# Nanobody design against an HNH endonuclease

Target, an HNH endonuclease from Microthrixaceae (possibly a single domain): MAMETLSEAMTRLERDGYTESVAAHDDGLLHCSGCDAVCDPHDLTIDEVVRFEGDSNPDDEAVLFALNCGEHKSLYAVAFGPDTPPNDVAAVRALTKRHRDG

Starting nanobody, numbered sequentially along the chain: QVQLVESGGGLVQAGGSLRLSCAASGITSRIFYMAWYRQDPGKQRALVARIFSGGSTNYDDSVKGRFTISRDNAKNTVHLQMNSLKPEDTAVYYCNAQVLGSDSNYWGQGTQVTVSS

Here is the predicted structure of the unmutated complex.
Amino acid sequence: MAMETLSEAMTRLERDGYTESVAAHDDGLLHCSGCDAVCDPHDLTIDEVVRFEGDSNPDDEAVLFALNCGEHKSLYAVAFGPDTPPNDVAAVRALTKRHRDG
Amino acid sequence: QVQLVESGGGLVQAGGSLRLSCAASGITSRIFYMAWYRQDPGKQRALVARIFSGGSTNYDDSVKGRFTISRDNAKNTVHLQMNSLKPEDTAVYYCNAQVLGSDSNYWGQGTQVTVSS
């Protein structure tokens, strides 16, 4: 029996109500791709973080965040590597910094 | 990259049916959903139907009961069965794939659907 894949996590989280996706923009915010919602990575709840090393590509790293910013439950996925966009790097740092217990 | 190839559009009389198809190729493991949008002249594209990789669906109210979105997981292909077509369904229909990650939104070339009265 294999560990949960990215596809399985997406399906599970979608069924748990995470039906929107967000992308990091130049303004430092996470913008809904299919709606008008905008989420501040400094001011939201991270409900779950799932890390993957790639199902078919073991050198690919990805992280899936299940986010709640007000009434919107959304997914934010970041694929890490030499080509990781600066907006994603900044958003992940903001998410990590805000949600550190410390 | 994800590439989307659409087919099935055309001219049909009111009350008729069409079946649109869209095949995704490329890196498809991160597709969160596939969808059909329509575009009227001078307007933004509007969602018609969406199907998530897990099978859940959403429909615009104007097409509920008439259109059915479905997918074939083995081929990464989605279909839109369009029944009881009306002249107001006339538009360019676009296939869309939402992929998780940056630069996450992919579109087909569009296919014209024309419903004559």

Every structure and effect described here comes from computational prediction, not measurement.

## The CDR loops and the target's helix

The first candidate carries R30→Y/S56→N, and predicted affinity decreases. In the starting binder, R30 of CDR1 rests against target L6, and S56 of CDR2 hydrogen-bonds to target E14. The variant cannot be placed reliably, so either change may be responsible. Both are dropped.

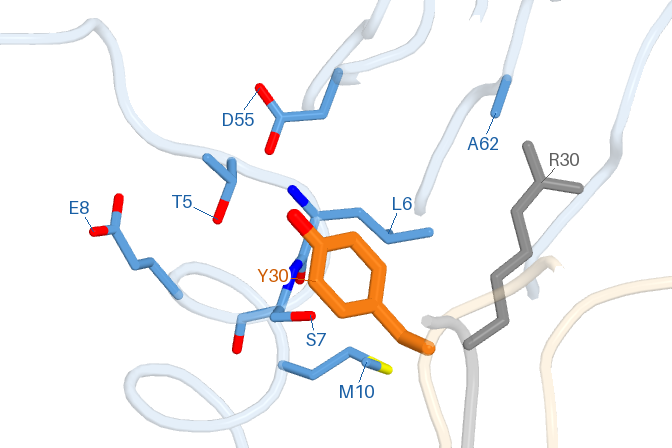
R30→Y overlaid on the earlier pose near target L6, S7 and M10, with the old side chain gray, the new one orange and target residues blue. Each close-up shows one of several predicted models, with close polar atoms joined by dashes; the discussion ignores those that don't recur across predictions.

S56→G/Q98→L/L100→S is disfavored by the calculation. Glycine removes the hydroxyl that bonds to target E14. In CDR3, Q98 only grazes target S21 and S33, but L100 lies against target M10, L75 and A77, a greasy patch that serine should fill poorly. No dependable pose emerges to separate these effects, and the starting design stays.

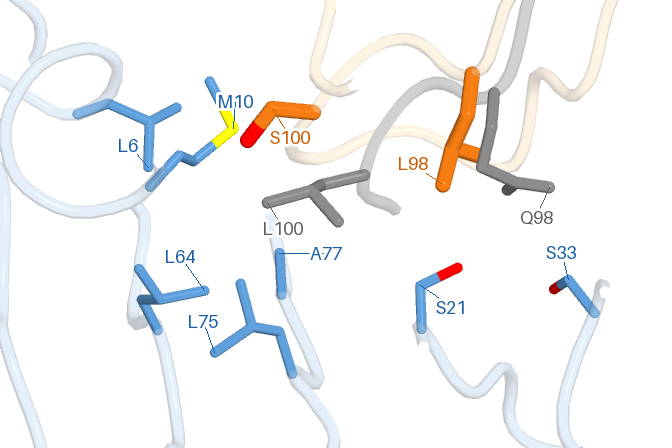
L100→S and Q98→L overlaid on the earlier pose, with target M10, S21, L75 and A77.

F52→Y/G54→L, both in CDR2, is expected to reduce affinity. Binder F52 leans on target E14 and T19, while the backbone of G54 bonds to target R15. Leucine could restrict a turn that relies on glycine's flexibility, though the variant's placement is too uncertain to tell. The pair is discarded.

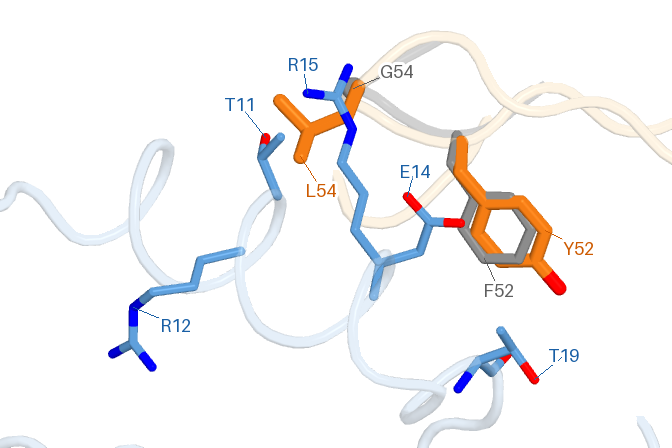
F52→Y and G54→L overlaid on the earlier pose beside target E14, R15 and T19.

With R30→S/F32→Y/R50→H, the modelled interface deteriorates, and no clear pose remains. Binder F32 originally spans target M10, E14, T19, S21 and L75, where an added hydroxyl might be awkward to bury. The candidate also shortens R30, next to target L6, and R50, which skims target T19 and E20. The cause is unresolved, and none of the changes is kept.

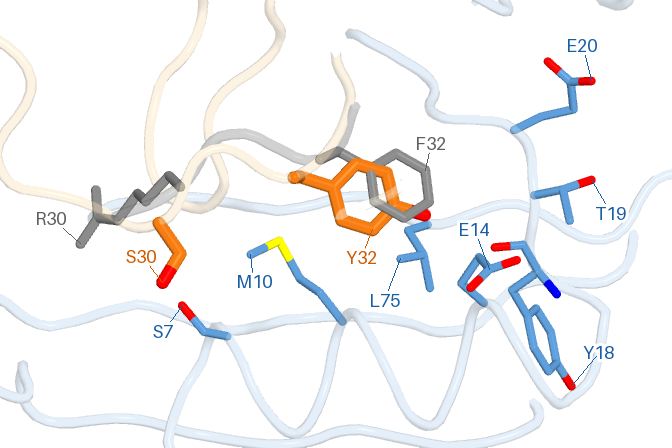
F32→Y and R30→S overlaid on the earlier pose, with target S7, M10, E14, T19 and L75.

S29→D in CDR1 is predicted to be strongly advantageous. The serine's backbone bonds to target S7, whereas the aspartate merely brushes target M10, so direct contacts do not explain the gain. Aspartate may influence how the loop sits. This candidate becomes the best design so far.

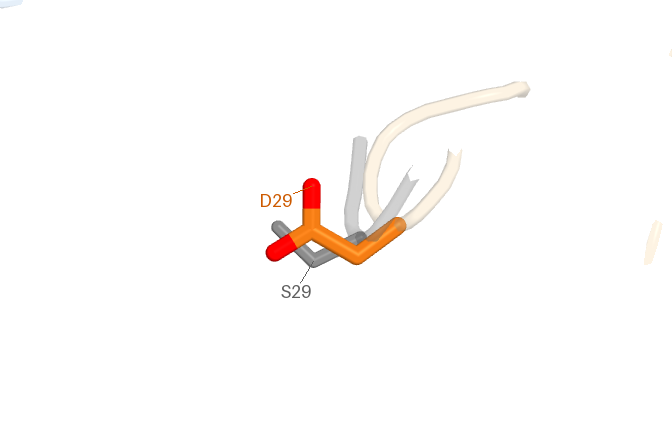
S29→D, with no target residue near enough to be drawn.

## CDR3 and its neighbouring loops

Next comes D29→G/Q98→G/L100→A, and predicted affinity decreases sharply. In the best design so far, Q98 contacts target S21 and L100 contacts target M10. The candidate trims both side chains and removes the new aspartate, any of which could explain why it finds no settled pose. It is set aside.

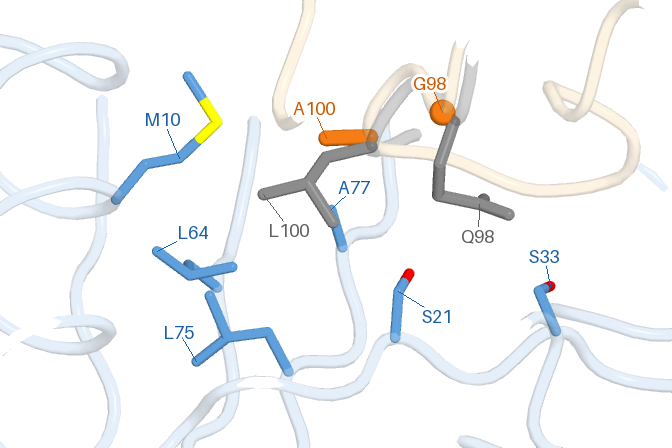
L100→A and Q98→G overlaid on the earlier pose near target M10, S21, L75 and A77.

F52→L alone is strongly disfavored by the calculation. The binder's ring covers target E14 and T19, and with leucine the complex cannot be modelled confidently. In this version of CDR2, the smaller side chain may give too little support, so phenylalanine stays.

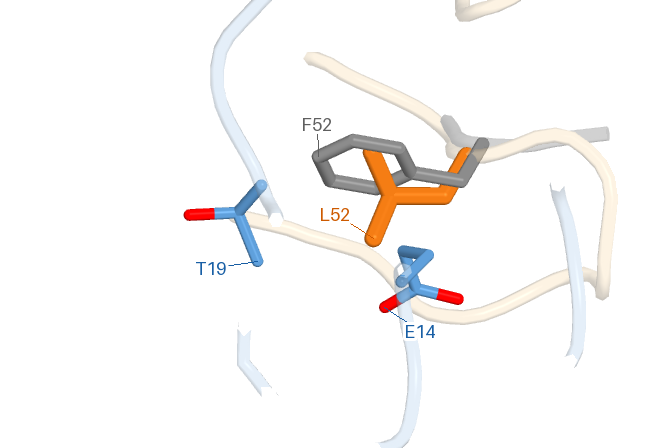
F52→L overlaid on the earlier pose, facing target E14 and T19.

G101→F in CDR3 is expected to reduce affinity. Glycine hardly reaches target A77, while phenylalanine lies across target L6, A62, A77, V78 and A79. Binder R30 also gains a hydrogen bond to target S7 and contact with M10. These additions do not account for the loss, though giving up glycine may strain the loop. The change is dropped despite its broader contact.

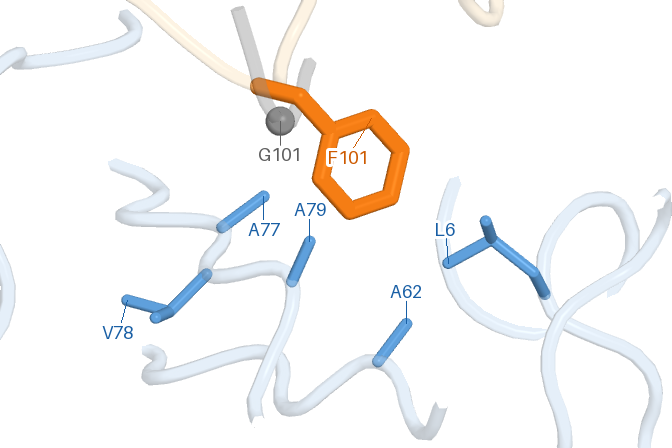
G101→F among target L6, A62, A77, V78 and A79.

For D29→S/Q98→L, the modelled interface deteriorates markedly, leaving no reliable pose. Restoring serine undoes the earlier gain, which may be explanation enough. Leucine also removes the binder's polar amide beside target S21, but its own effect is not isolated. D29 and Q98 remain.

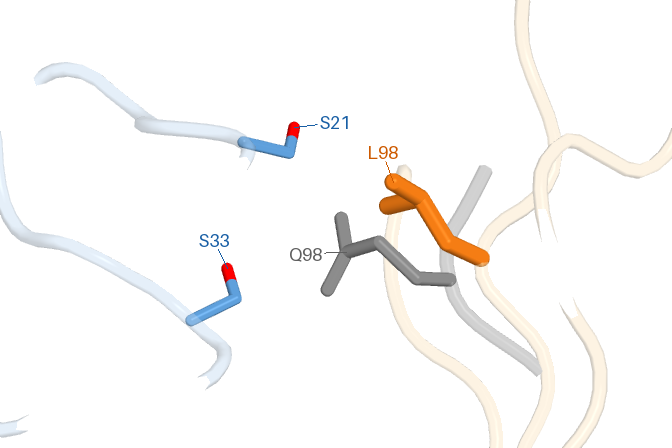
Q98→L overlaid on the earlier pose near target S21 and S33.

S56→Y is predicted to be very damaging. It replaces the small hydrogen-bond partner of target E14 with a bulky ring, and the variant's position becomes uncertain. CDR2 as it stands may depend on that bond or lack room for tyrosine. The change is not retained here.

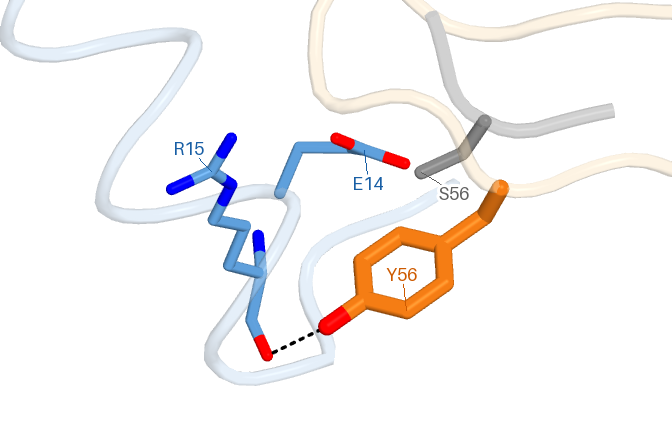
S56→Y with target E14 and R15.

With G101→Y, predicted affinity decreases steeply. Glycine sits just within reach of target A77, and tyrosine, unlike phenylalanine, yields no trustworthy pose. Both rings fare worse than glycine, suggesting that this CDR3 position needs flexibility or little bulk. G101 stays.

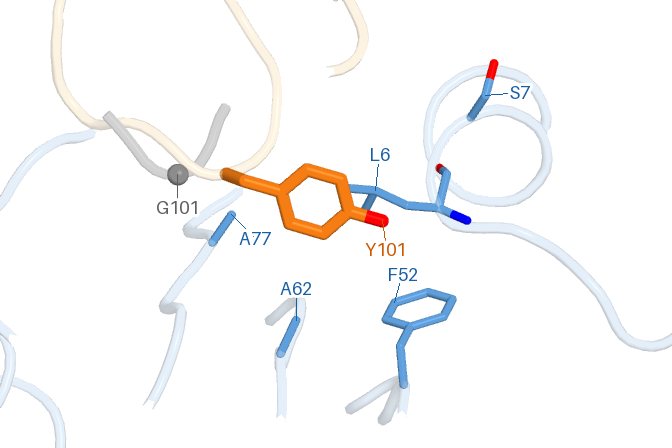
G101→Y overlaid on the earlier pose near the target's L6, S7, F52, A62 and A77.

Y33→W in CDR1 is heavily disfavored by the calculation. Tyrosine grazes target G34, tryptophan makes no consistent target contact, and binder F32 loses its contact with target E14. These small differences do not explain so large an effect, although the bigger ring might disturb the binder's own loops. Tyrosine is kept.

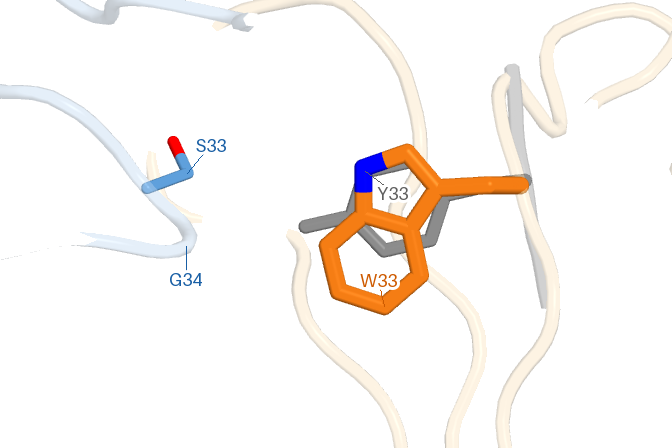
Y33→W with target S33 and G34.

## CDR2 at the helix, CDR3 at the strands

F52→L/S53→L is expected to enhance affinity. Binder L52 keeps the contacts with target E14 and T19, and L53 settles against target S7 and M10, where serine only skimmed M10 and T11. The backbones of G54 and G55 now bond to target E14, and R50 bonds to the backbone of target T19, although F32 loses touch with E14.

Because F52→L alone was damaging in the prediction, S53→L makes the difference in this pairing, plausibly by anchoring CDR2 on the helix through nonpolar packing. Both changes enter the best design so far.

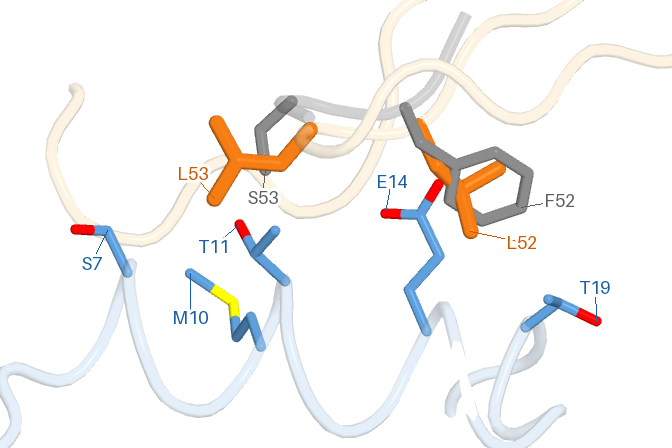
F52→L and S53→L beside target S7, M10, T11, E14 and T19.

With S56→Y/L100→I/S102→T, the modelled interface improves. Binder Y56 gives up serine's side-chain bond to target E14, keeps the backbone bond, and lies over both E14 and T19. I100 adds target L75 to leucine's contacts with M10 and A77, while binder F32 leaves L75. T102 bonds through its backbone to target S33, where serine only brushed target A23. New backbone bonds also join binder L53 to target E14 and binder G101 to target S21.

No single change can take the credit, and all three are carried forward. Tyrosine at 56, disfavored on its own earlier, may suit the remodelled CDR2.

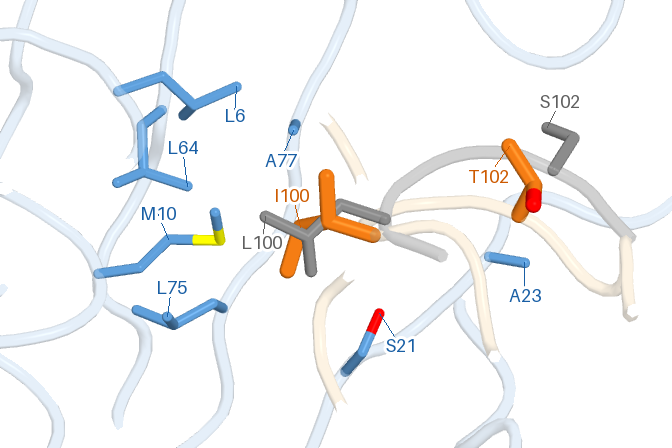
L100→I and S102→T, with target M10, S21, A23, L75 and A77.

I100→F is expected to reduce affinity greatly. The ring keeps target A77 but trades M10 and L75 for L6 and L64, and binder F32 picks up M10. Hydrogen bonds disappear between binder L53 and target E14, G101 and target S21, and D103 and target S33. The ring seems too large to fit without shifting the loops, so isoleucine stays.

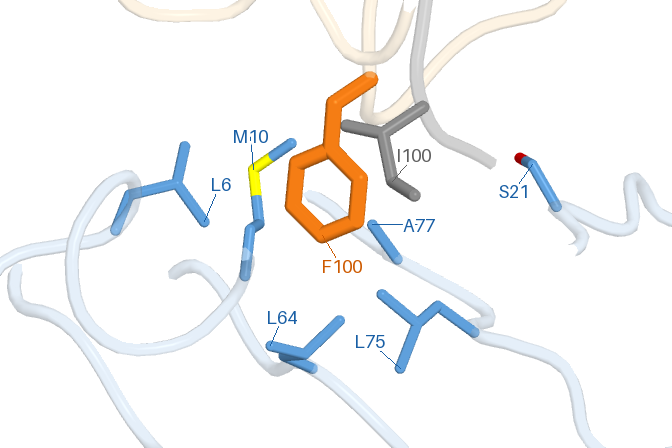
I100→F among target L6, M10, L64, L75 and A77.

The calculation strongly disfavors Y56→H/I100→Y. Binder H56 preserves tyrosine's contacts, while Y100 keeps target M10 and A77 but exchanges L75 for L6. Again F32 meets target M10, and L53 and G101 lose their backbone bonds, as does T102 this time. The resemblance to the previous candidate points to the ring at 100, without clearing histidine. Neither change is adopted.

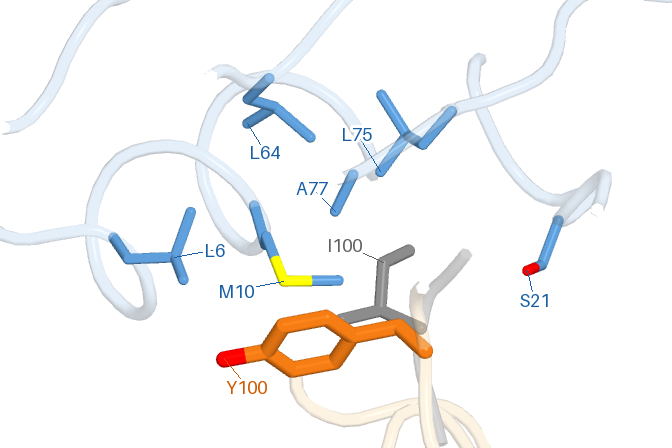
I100→Y among target L6, M10, L64, L75 and A77.

I31→V/G54→K is predicted to be highly damaging. Binder I31 has only marginal contact with target M10, whereas G54 belongs to the backbone stretch that holds target E14. Lysine might look attractive near a glutamate, but could distort that turn. Without a credible pose or separate tests this remains an inference, and both changes are dropped.

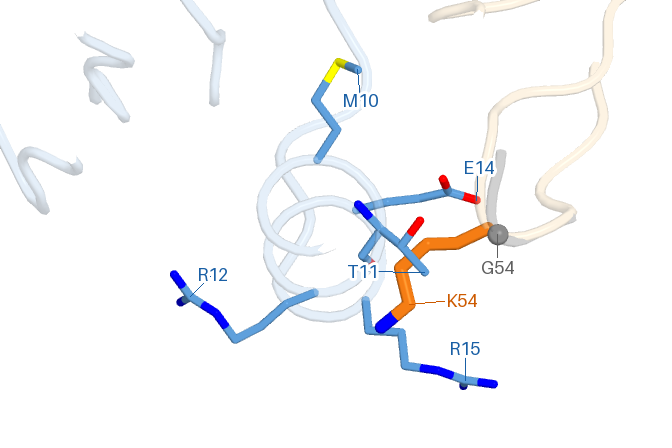
G54→K overlaid on the earlier pose near target T11, E14 and R15.

With L52→F, predicted affinity decreases drastically. Binder L52 sits against target E14 and T19, and restoring the original ring leaves no well-defined pose. Phenylalanine was preferred in the earlier loop, so the preference depends on context, perhaps because L53 and Y56 now limit the space. Leucine is retained.

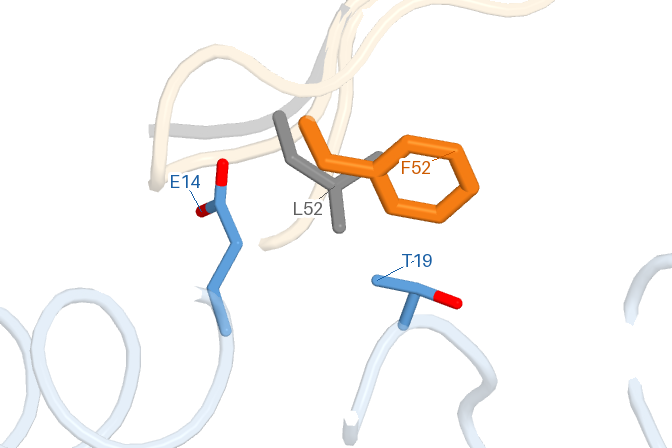
L52→F overlaid on the earlier pose next to target E14 and T19.

## The whole interface

The best design overall carries S29→D/F52→L/S53→L/S56→Y/L100→I/S102→T. Its interface is modelled with confidence, and its predicted affinity is far above that of the starting design.

Final sequence: QVQLVESGGGLVQAGGSLRLSCAASGITDRIFYMAWYRQDPGKQRALVARILLGGYTNYDDSVKGRFTISRDNAKNTVHLQMNSLKPEDTAVYYCNAQVIGTDSNYWGQGTQVTVSS

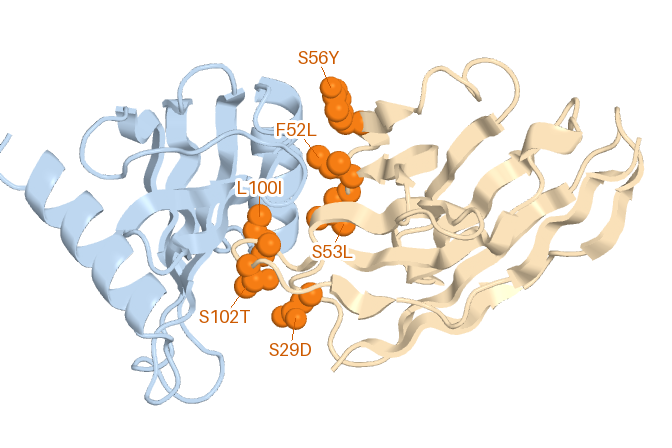
The final complex, with the target pale blue, the binder pale orange and side chains that differ from the start as orange spheres.

At the target's helix, the predictions favor a CDR2 whose backbone, from positions 53 to 56, hydrogen-bonds to E14. Leucine at 53 covers target S7 and M10, while L52 and Y56 cover target E14 and T19, with glycines at 54 and 55 between them. Nearby, binder F32 rests on target T19, E20 and S21, and R50 bonds to the T19 backbone and forms a salt bridge with E20.

At the strands, they favor a branched aliphatic side chain at 100, here isoleucine, against target M10, L75 and A77. Binder G101 and T102 offer backbone bonds to target S21 and S33 respectively, and D103 bonds to target H25 and S33. Aspartate is favored at binder position 29, although its contacts do not show why.

The predictions argue against aromatic rings at 100 or 101, tryptophan at 33 and, less certainly, large side chains at 54. Positions 52 and 56 are best judged with their neighbours, since the favored L52 and Y56 were each disfavored when introduced alone.